# Design review of a minibinder for a DUF6879 protein

A phenylalanine on one of the target's strands stood out in this site, with leucines from both a loop and a strand of the starting binder gathered against its ring. The target was a DUF6879 domain-containing protein from Streptomycetaceae, and the binder was a 64-residue miniprotein. All structures and all effects on binding were computed rather than measured.

Target sequence: MNISPAEFEKLFSTFRREAFRLETLDDYSGSSDAEMIRAFLAGEPQPDNYNQEWSDEVRENIDAGKRMYRVHIISRPMTDYLRFELGWGYQKNAKAGEEFFILDTTNQPNPLEGVPDFWMFDESSVVSMNYAEGGKFLGAESHISPAEWLERRDVALSRAVPFADWWEQYGEV

Starting binder sequence: MKKRVSVPFKFPSSNPLDFPVVFKRIVKEASEKHGVEDVEEWFLDELEYDGGTWYVELVKEEEE

Here is the predicted structure of the unmutated complex.
Amino acid sequence: MNISPAEFEKLFSTFRREAFRLETLDDYSGSSDAEMIRAFLAGEPQPDNYNQEWSDEVRENIDAGKRMYRVHIISRPMTDYLRFELGWGYQKNAKAGEEFFILDTTNQPNPLEGVPDFWMFDESSVVSMNYAEGGKFLGAESHISPAEWLERRDVALSRAVPFADWWEQYGEV
Amino acid sequence: MKKRVSVPFKFPSSNPLDFPVVFKRIVKEASEKHGVEDVEEWFLDELEYDGGTWYVELVKEEEE
Repeated sequence: MNISPAEFEKLFSTFRREAFRLETLDDYSGSSDAEMIRAFLAGEPQPDNYNQEWSDEVRENIDAGKRMYRVHIISRPMTDYLRFELGWGYQKNAKAGEEFFILDTTNQPNPLEGVPDFWMFDESSVVSMNYAEGGKFLGAESHISPAEWLERRDVALSRAVPFADWWEQYGEV
Repeated sequence: MKKRVSVPFKFPSSNPLDFPVVFKRIVKEASEKHGVEDVEEWFLDELEYDGGTWYVELVKEEEE
């Protein structure tokens, strides 16, 4: 079923226990702020207000005892987009309490090949997100049954490592 | 047939569709400036970035 922006907002504002995100692309630049990516690549300092609204939302949910966590399926060498997202965005959001995991497929098959990006709220409400190559957003759908999506989350987590550990090994300083 | 509305918004971030506040802005802008009163019947279709402004495409299916 197609999803409205009001329905999607309601899921973010009313979940009670956890929000999980699977990220499947090496490049979301087609749906990302090109000026922020340019600033990162040019070596400019991260703006103080970068991702601040999300960081505040995460902190509020974490303080309420909820969990927010993501697995990102990647391959190396990192794209410029991944260097930006992981270097700026993940660093800040992790300080607010969001948990990030990396499923590195450089030297192993992707166990979730063909699975789209999705959000899952309280292990029950699922929204899949459709992206074109290069990361242009092309719509989102809600799903009635969480069963297949729970299996996909569990597979992703079983193969992933904490972002901080991955970044220590493969991140650039 | 499908109706379409393109809703502009500003957001300095890596991925605006991860932010609940962005959806609130989209709903508000669509309602106040684009005549969308039945916002739950309009679906997310596309996202574009151009010249510092985001444009979200909303679509509604109608019987006709």

That phenylalanine was Phe137. The binder's loop also reached target Ser32, Asn51, Arg21 and Arg70. Its helix lay against the target helices carrying Pro5, Phe8, Phe12 and Trp54, while its second strand made backbone hydrogen bonds with target Ile3 and Gly139. Each variant was built on the best design so far and compared with it.

## Pro16Arg

Pro16, in the binder's loop, only grazed target Ser31. The sequence containing Pro16Arg was predicted to bind more tightly and was carried forward. The binder shifted its pose, and the arginine formed salt bridges with target Glu23 and Glu85 and lay against Tyr28, although it also approached the positive Arg21 and Arg70. Either the charge pairing or release from proline's backbone constraint could have helped.

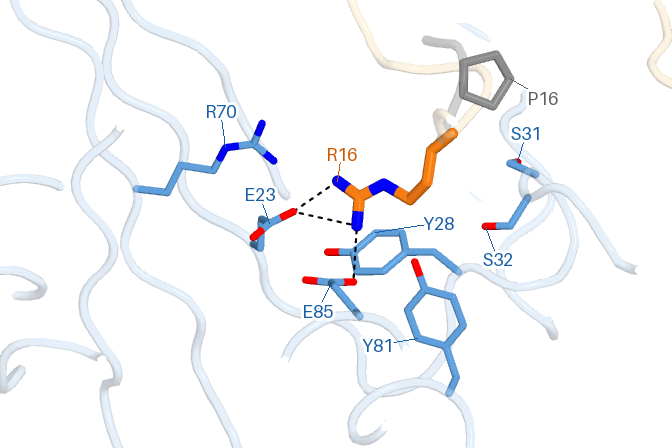
Pro16Arg is shown near target Glu23, Tyr28 and Glu85, with the old side chain gray, the new one orange and target residues blue. Here and below, any dashes link polar atoms that lie close in one sampled model; the text follows the consensus of the predictions, so the two can differ.

## Phe11Tyr, Lys24Pro and Leu44Val

The binder's loop residue Phe11 rested on target Ser32 and Asp33, its helical Lys24 met target Glu9 and Glu57, and its strand residue Leu44 covered target Phe137 and Leu138. Adding Phe11Tyr, Lys24Pro and Leu44Val was expected to make binding far weaker. No reliable pose emerged. A helix-breaking proline was a plausible cause, but the mutations were not separated.

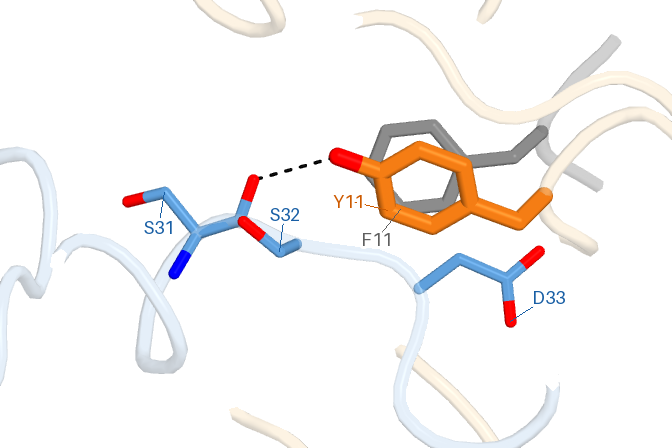
Phe11Tyr is shown with target Ser31, Ser32 and Asp33.

## Leu58Asp

Leu58, on the binder's third strand, made only slight contact with target Pro5. The model suggested that Leu58Asp left affinity far lower than before. The binder could not be placed with confidence, perhaps because a charge at this hydrophobic position disturbed its own fold.

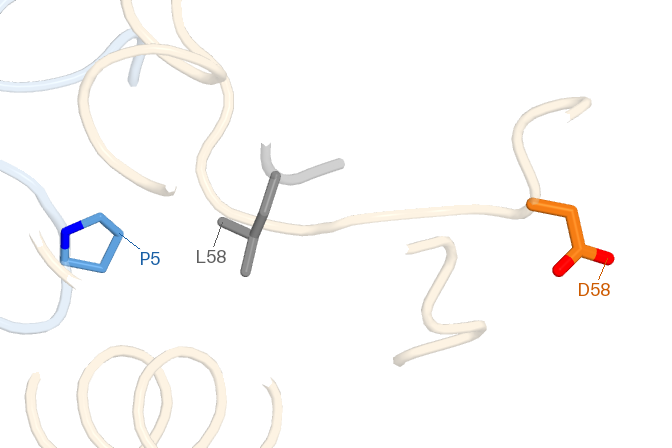
Leu58Asp is laid onto the earlier pose beside target Pro5.

## Val39Ala

Val39, in a binder loop, sat against target Ala6. The sequence containing Val39Ala was predicted to bind much more loosely. Alanine made no lasting target contact, and binder Val27 and Lys24 lost their respective contacts with target Pro5 and Glu57. The larger side chain may have helped seat the neighbouring binder helix.

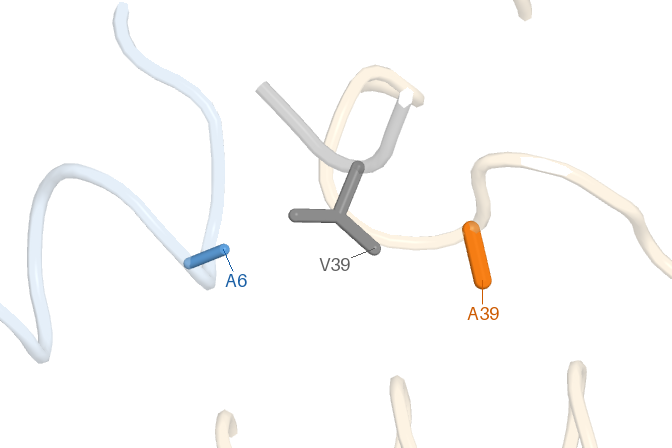
Val39Ala is shown beside target Ala6.

## Asp18His, Arg25Phe and Phe43Trp

In the binder's loop, Asp18 formed a salt bridge with target Arg21 and a hydrogen bond with Tyr131. Its helical Arg25 paired with target Glu53, and its strand residue Phe43 lay over target Asn2, Ile3 and Ser4. Adding Asp18His, Arg25Phe and Phe43Trp was expected to weaken binding greatly. The histidine and tryptophan only brushed the target, while the phenylalanine touched target Glu53 without pairing its charge. The lost salt bridges probably contributed.

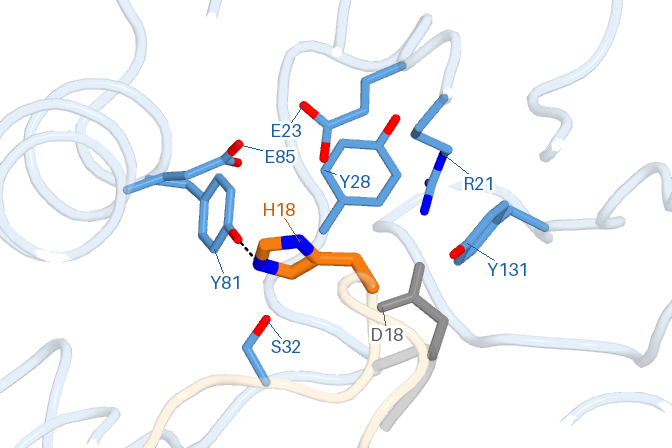
Asp18His is shown with target Arg21, Glu23 and Tyr131.

## Phe43Ile

Binder Phe43, lying across target Asn2, Ile3 and Ser4, was next changed alone. The model suggested that Phe43Ile left affinity about where it was, and phenylalanine was retained. Isoleucine still covered target Ile3 and Ser4, so an aromatic ring seemed unnecessary here.

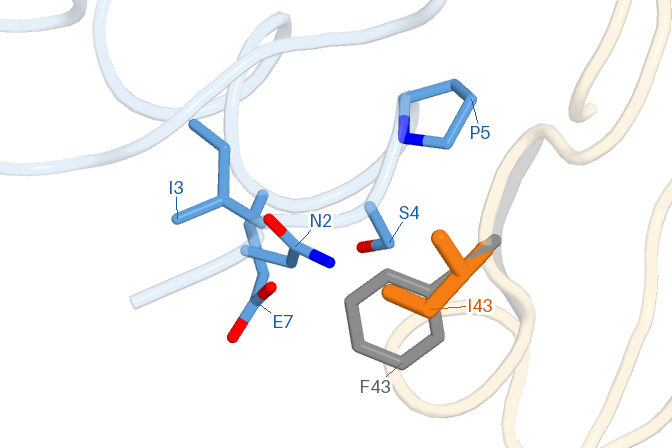
Phe43Ile is shown against target Asn2, Ile3 and Ser4.

## Ser13Lys, Asn15Ser and Asp18Glu

Within the binder's loop, Ser13 hydrogen-bonded to the target backbone at Asn49, Asn51 and Gln52, Asn15 skimmed target Asp33 and Asn51, and Asp18 paired with target Arg21. The sequence containing Ser13Lys, Asn15Ser and Asp18Glu was predicted to bind about as tightly and was not kept. The lysine reached target Met36 and Pro47, the serine's backbone found new hydrogen bonds, and the glutamate paired with target Arg70 instead. Gains and losses may have cancelled.

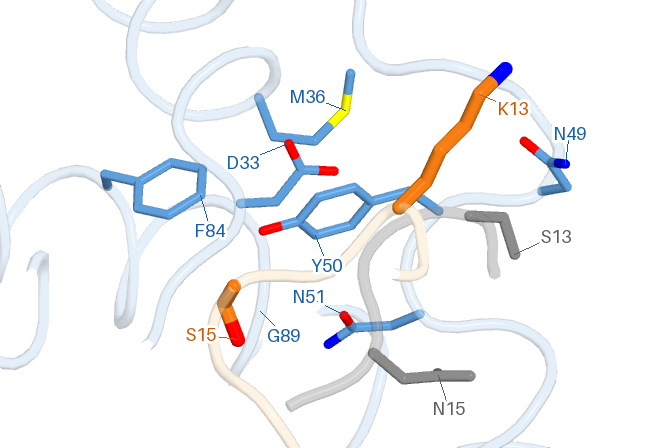
Asn15Ser and Ser13Lys are shown near target Asp33, Met36 and Asn51, with the old binder laid onto the new pose.

## Arg16Phe

Binder Arg16 held salt bridges to target Glu23 and Glu85. Adding Arg16Phe was expected to make little difference to binding, and arginine stayed. Phenylalanine merely grazed target Ser31 and Ser32, but binder Phe19 gained contact with target Phe137, and binder Glu48 with target Lys136. The arginine's salt bridges thus looked replaceable, and its earlier benefit may have come partly from removing proline.

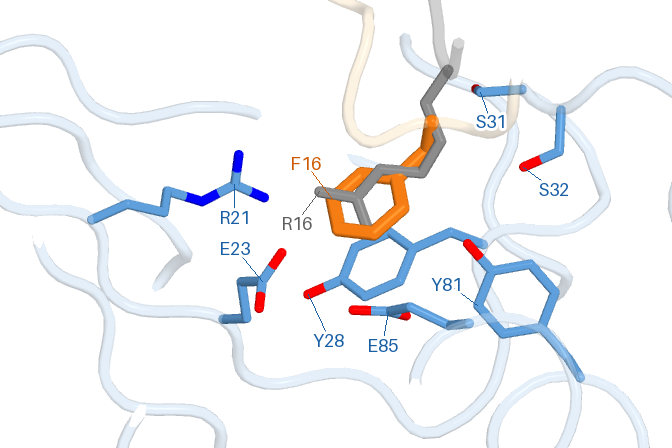
Arg16Phe is shown with target Glu23, Ser31, Ser32 and Glu85.

## Trp42Ile

Trp42, just before the binder's second strand, lightly touched target Ser4 and Pro5. The model suggested that Trp42Ile left affinity much lower. No dependable complex was obtained. Such marginal contacts did not explain the loss, and the large ring may instead have supported the binder's fold.

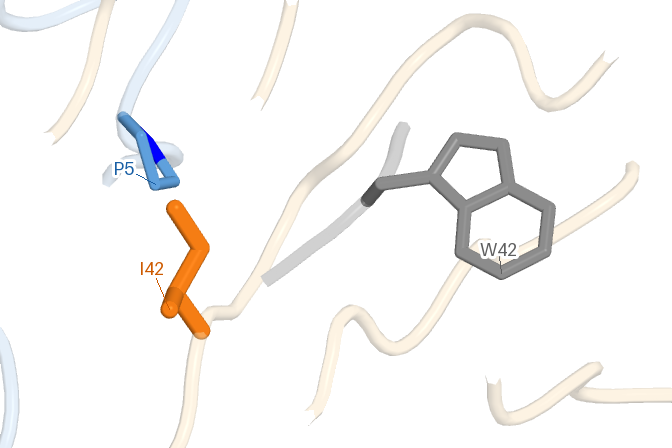
Trp42Ile is laid onto the earlier pose near target Pro5.

## Val39Leu, Phe43Trp and Trp54His

Binder Val39 and Phe43 lay against the target's N-terminal segment, while the binder's own Trp54, on its third strand, rested on target Ser31 and Ser32. The sequence containing Val39Leu, Phe43Trp and Trp54His was predicted to bind more loosely. The leucine scarcely reached target Ser4 and Ala6, the new tryptophan retained only target Asn2, and the histidine moved to target Asp33 and Ala34. Added bulk may have fitted the N-terminal segment poorly, though no mutation was isolated.

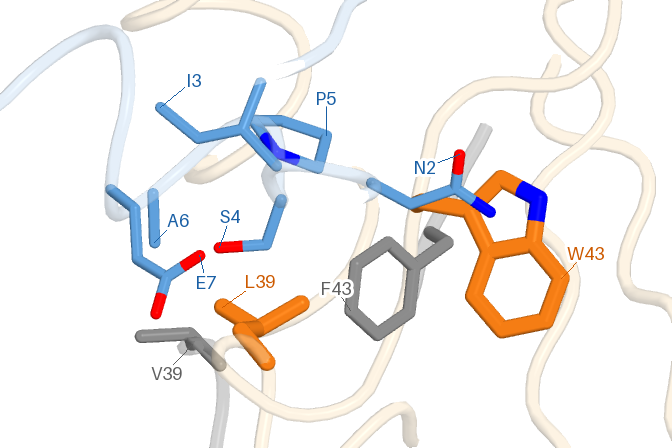
Phe43Trp and Val39Leu are shown along target Asn2 to Glu7.

## Leu44Phe and Tyr49Phe

On the binder's second strand, Leu44 covered target Phe137 and Leu138, and Tyr49 just reached target Ala34. Adding Leu44Phe and Tyr49Phe was expected to make binding tighter, and both were carried forward. Binder Phe44 extended across target Phe137, Leu138 and Gly139, whereas binder Phe49 had no persistent target contact. A broad ring plausibly suited that nonpolar stretch, although either mutation could have contributed.

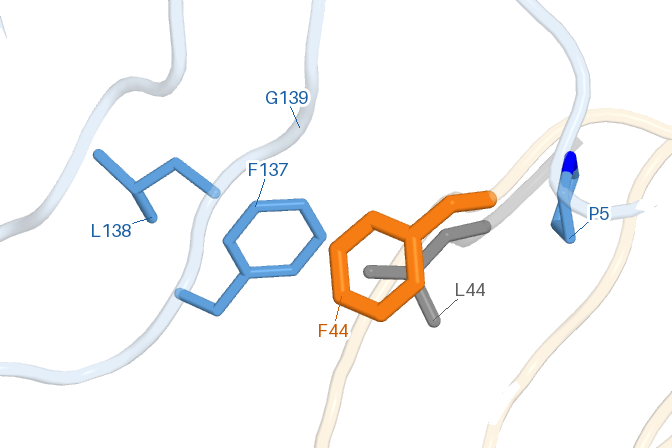
Leu44Phe is shown against target Phe137, Leu138 and Gly139.

## Ser13Pro

Binder Ser13 hydrogen-bonded to the backbone of target Asn49 and Asn51. The model suggested that Ser13Pro left affinity essentially unchanged, and serine was kept. Proline preserved only the bond from its backbone to target Asn51, implying that the serine hydroxyl added little.

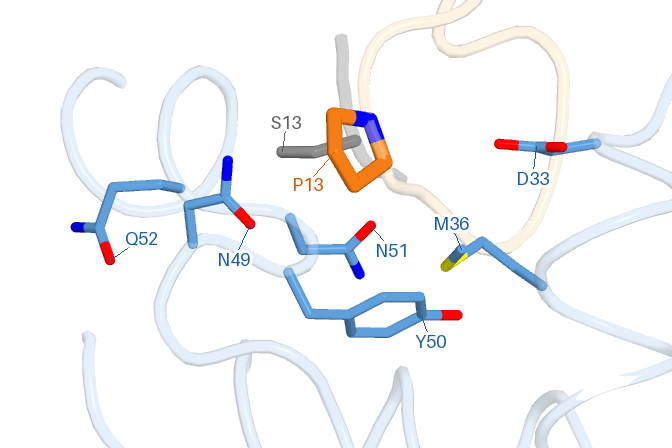
Ser13Pro is shown beside target Asn49, Tyr50 and Asn51.

## Phe23Met and Lys24Ile

On the binder's helix, Phe23 sat among target Pro5, Phe8 and Phe137, while Lys24 touched target Glu9 and formed a salt bridge with Glu57. The sequence containing Phe23Met and Lys24Ile was predicted to bind more loosely. Methionine no longer reached target Phe8, and isoleucine lay against target Phe8, Glu9 and Phe12. This new packing may not have repaid the loss of the ring and the charge.

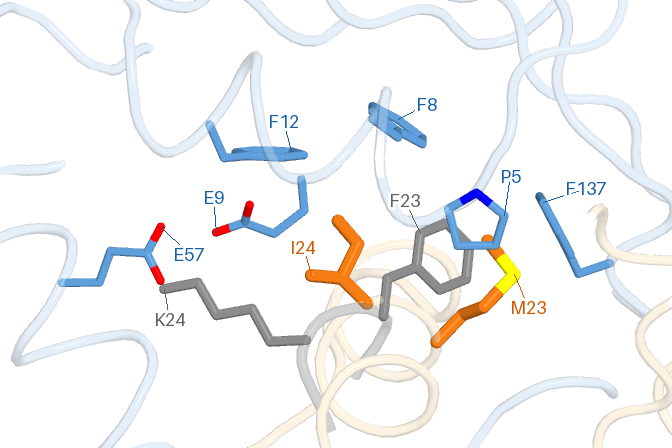
Phe23Met and Lys24Ile are shown with target Pro5, Phe8, Glu9 and Glu57.

## Leu17Lys

Leu17, in the binder's loop, at this stage only brushed target Ser31. Adding Leu17Lys was expected to make binding weaker. Lysine gained a salt bridge with target Glu85, but binder Asp18 parted from target Trp54, and binder Pro12 from target Glu53. The ion pair may have been worth less than the cost of drawing a charge out of water and adjusting the loop.

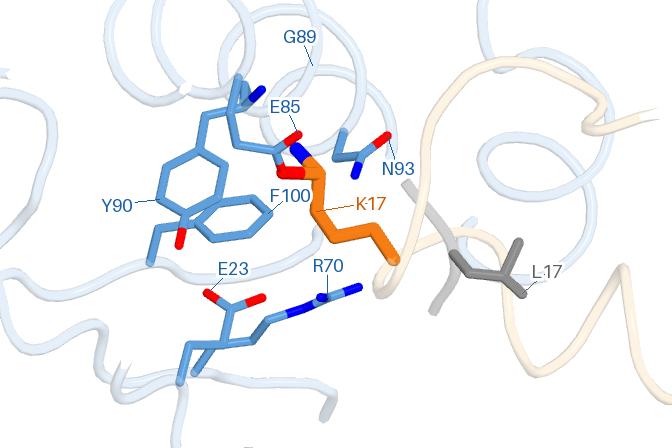
Leu17Lys is shown near target Glu23, Arg70 and Glu85, with the old binder laid onto the new pose.

## Val21Ile

Val21, on the binder's helix, rested against target Glu53 and Trp54. The model suggested that Val21Ile left affinity higher than before, making this the best design so far. Isoleucine kept those contacts and added target Phe12 and Glu57, while binder Pro20 reached target Phe8. The extra carbon probably filled space between the target's helices.

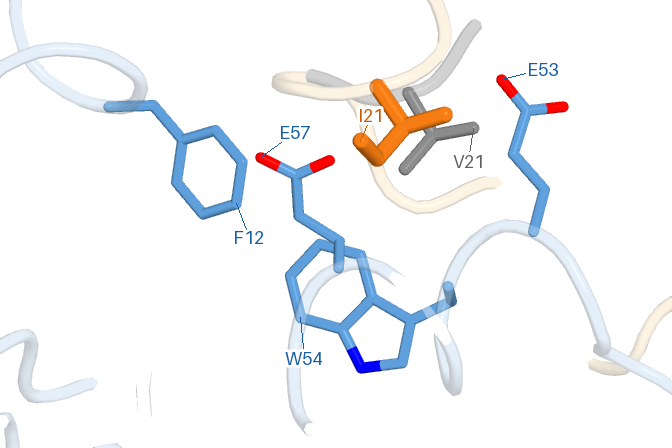
Val21Ile is shown among target Phe12, Glu53, Trp54 and Glu57.

## Phe44Lys

Binder Phe44 lay across target Phe137, Leu138 and Gly139. The sequence containing Phe44Lys was predicted to bind far more loosely. Its position on the target became uncertain. As a lone mutation, it supported the inference that this patch needed a hydrophobic partner and accommodated a flexible, charged one poorly.

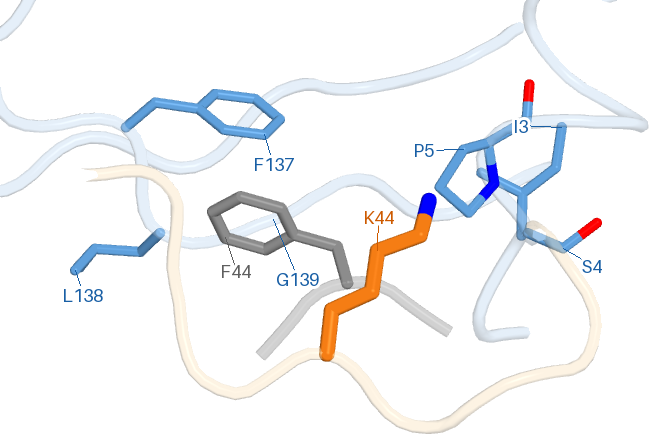
Phe44Lys is laid onto the earlier pose beside target Phe137, Leu138 and Gly139.

## Leu17Asp and Trp54Arg

Binder Leu17 touched target Ser31 and shared a backbone hydrogen bond with it, while binder Trp54 covered target Ser31 and Ser32. Adding Leu17Asp and Trp54Arg was expected to make binding much weaker. The aspartate held no stable contact, the arginine only skimmed the target loop, and binder Asp18 lost its salt bridge with target Arg70. One or both new charges probably unsettled the packing along this loop.

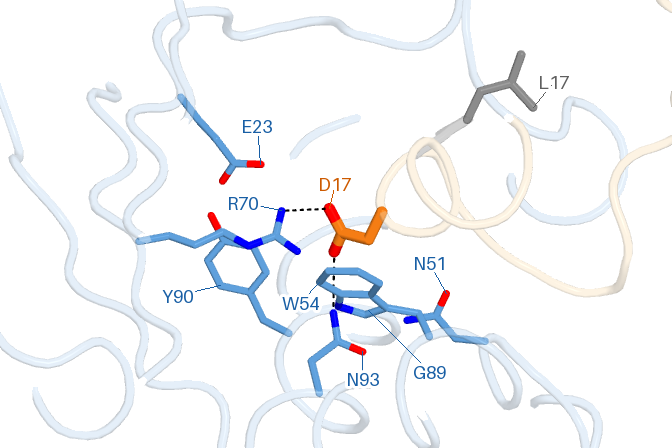
Leu17Asp is shown near target Glu23, Trp54 and Arg70, with the old binder laid onto the new pose.

## Asp18Pro

Binder Asp18 now paired with target Arg70 and touched target Trp54. The model suggested that Asp18Pro left affinity lower than before. Proline nestled against target Phe8, Met129 and Phe137, but the salt bridge disappeared, as did a hydrogen bond from binder Ser14 to target Tyr50. Nonpolar contact apparently could not replace the acid, though a stiffer backbone might also have mattered.

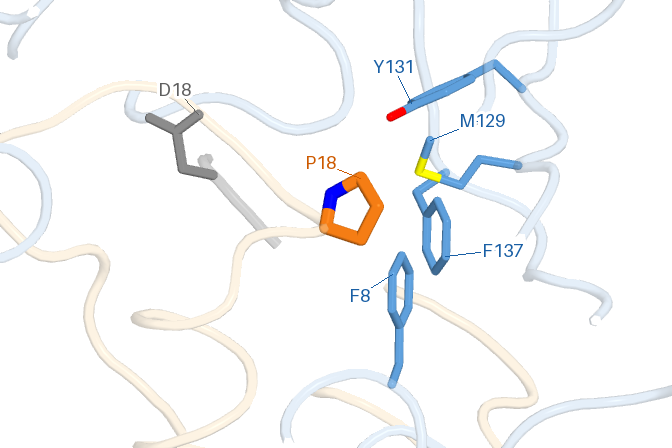
Asp18Pro is shown with target Phe8, Met129 and Phe137, with the old binder laid onto the new pose.

## Ser14Gly, Phe23Leu and Val39Pro

The backbone of binder Ser14 hydrogen-bonded to target Tyr50, binder Phe23 met target Pro5, Phe8 and Phe137, and binder Val39 touched target Ala6. The sequence containing Ser14Gly, Phe23Leu and Val39Pro was predicted to bind more tightly, and all three were kept. The glycine's backbone bonded to target Asp33, the leucine lay along target Pro5, Phe8, Glu9 and Phe12, and the proline preserved contact with target Ala6. A freer loop or a better-seated helix could have explained the gain, but the contributions were not separated.

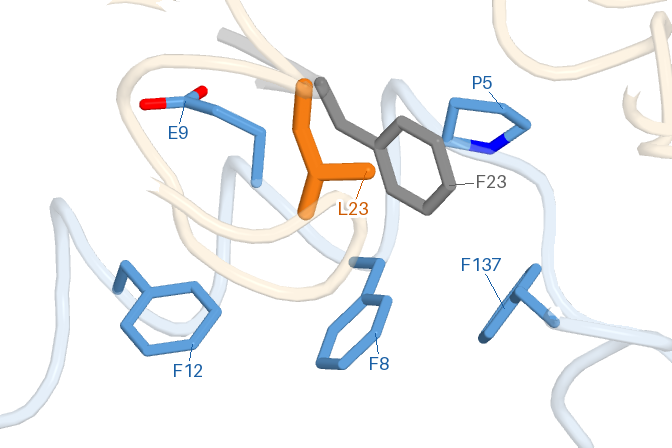
Phe23Leu is shown with target Pro5, Phe8, Glu9, Phe12 and Phe137.

## The resulting design and what the target favored

That variant was the best overall, with predicted binding far better than that of the starting design. It carried Ser14Gly, Pro16Arg, Val21Ile, Phe23Leu, Val39Pro, Leu44Phe and Tyr49Phe.

Final binder sequence: MKKRVSVPFKFPSGNRLDFPIVLKRIVKEASEKHGVEDPEEWFFDELEFDGGTWYVELVKEEEE

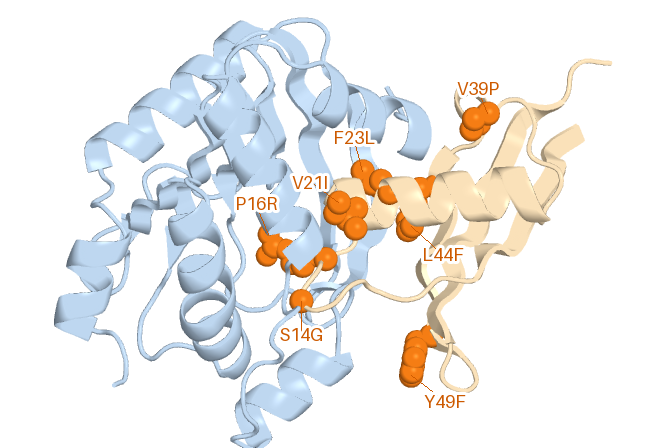
The final complex is shown with the target pale blue, the binder pale orange and side chains that differ from the start as orange spheres.

The predictions favored hydrophobic side chains on both the binder's strand and its helix. Binder Phe44 covered target Phe137 to Gly139, while binder Pro20, Ile21 and Leu23 lay against the target's helices, although the isoleucine finally retained only target Glu53. At binder position 39, valine and proline both maintained the contact with target Ala6 that alanine lost. Position 43 accepted phenylalanine or isoleucine.

In the binder's loop, the predictions favored leucine at position 17 and an acid at position 18 within reach of target Arg21 or Arg70. Binder position 16 did about as well with phenylalanine as with the arginine that had improved on proline, and position 13 was tolerant.

They disfavored lysine at binder positions 17 and 44, aspartate at 58, proline at 18, and isoleucine in place of Trp42. Tryptophan at 43 and replacements for binder Lys24 or Trp54 also looked unpromising, but appeared only alongside other mutations. Slight contact with the target did not make a hydrophobic residue safe to replace, and a new salt bridge did not by itself ensure tighter predicted binding.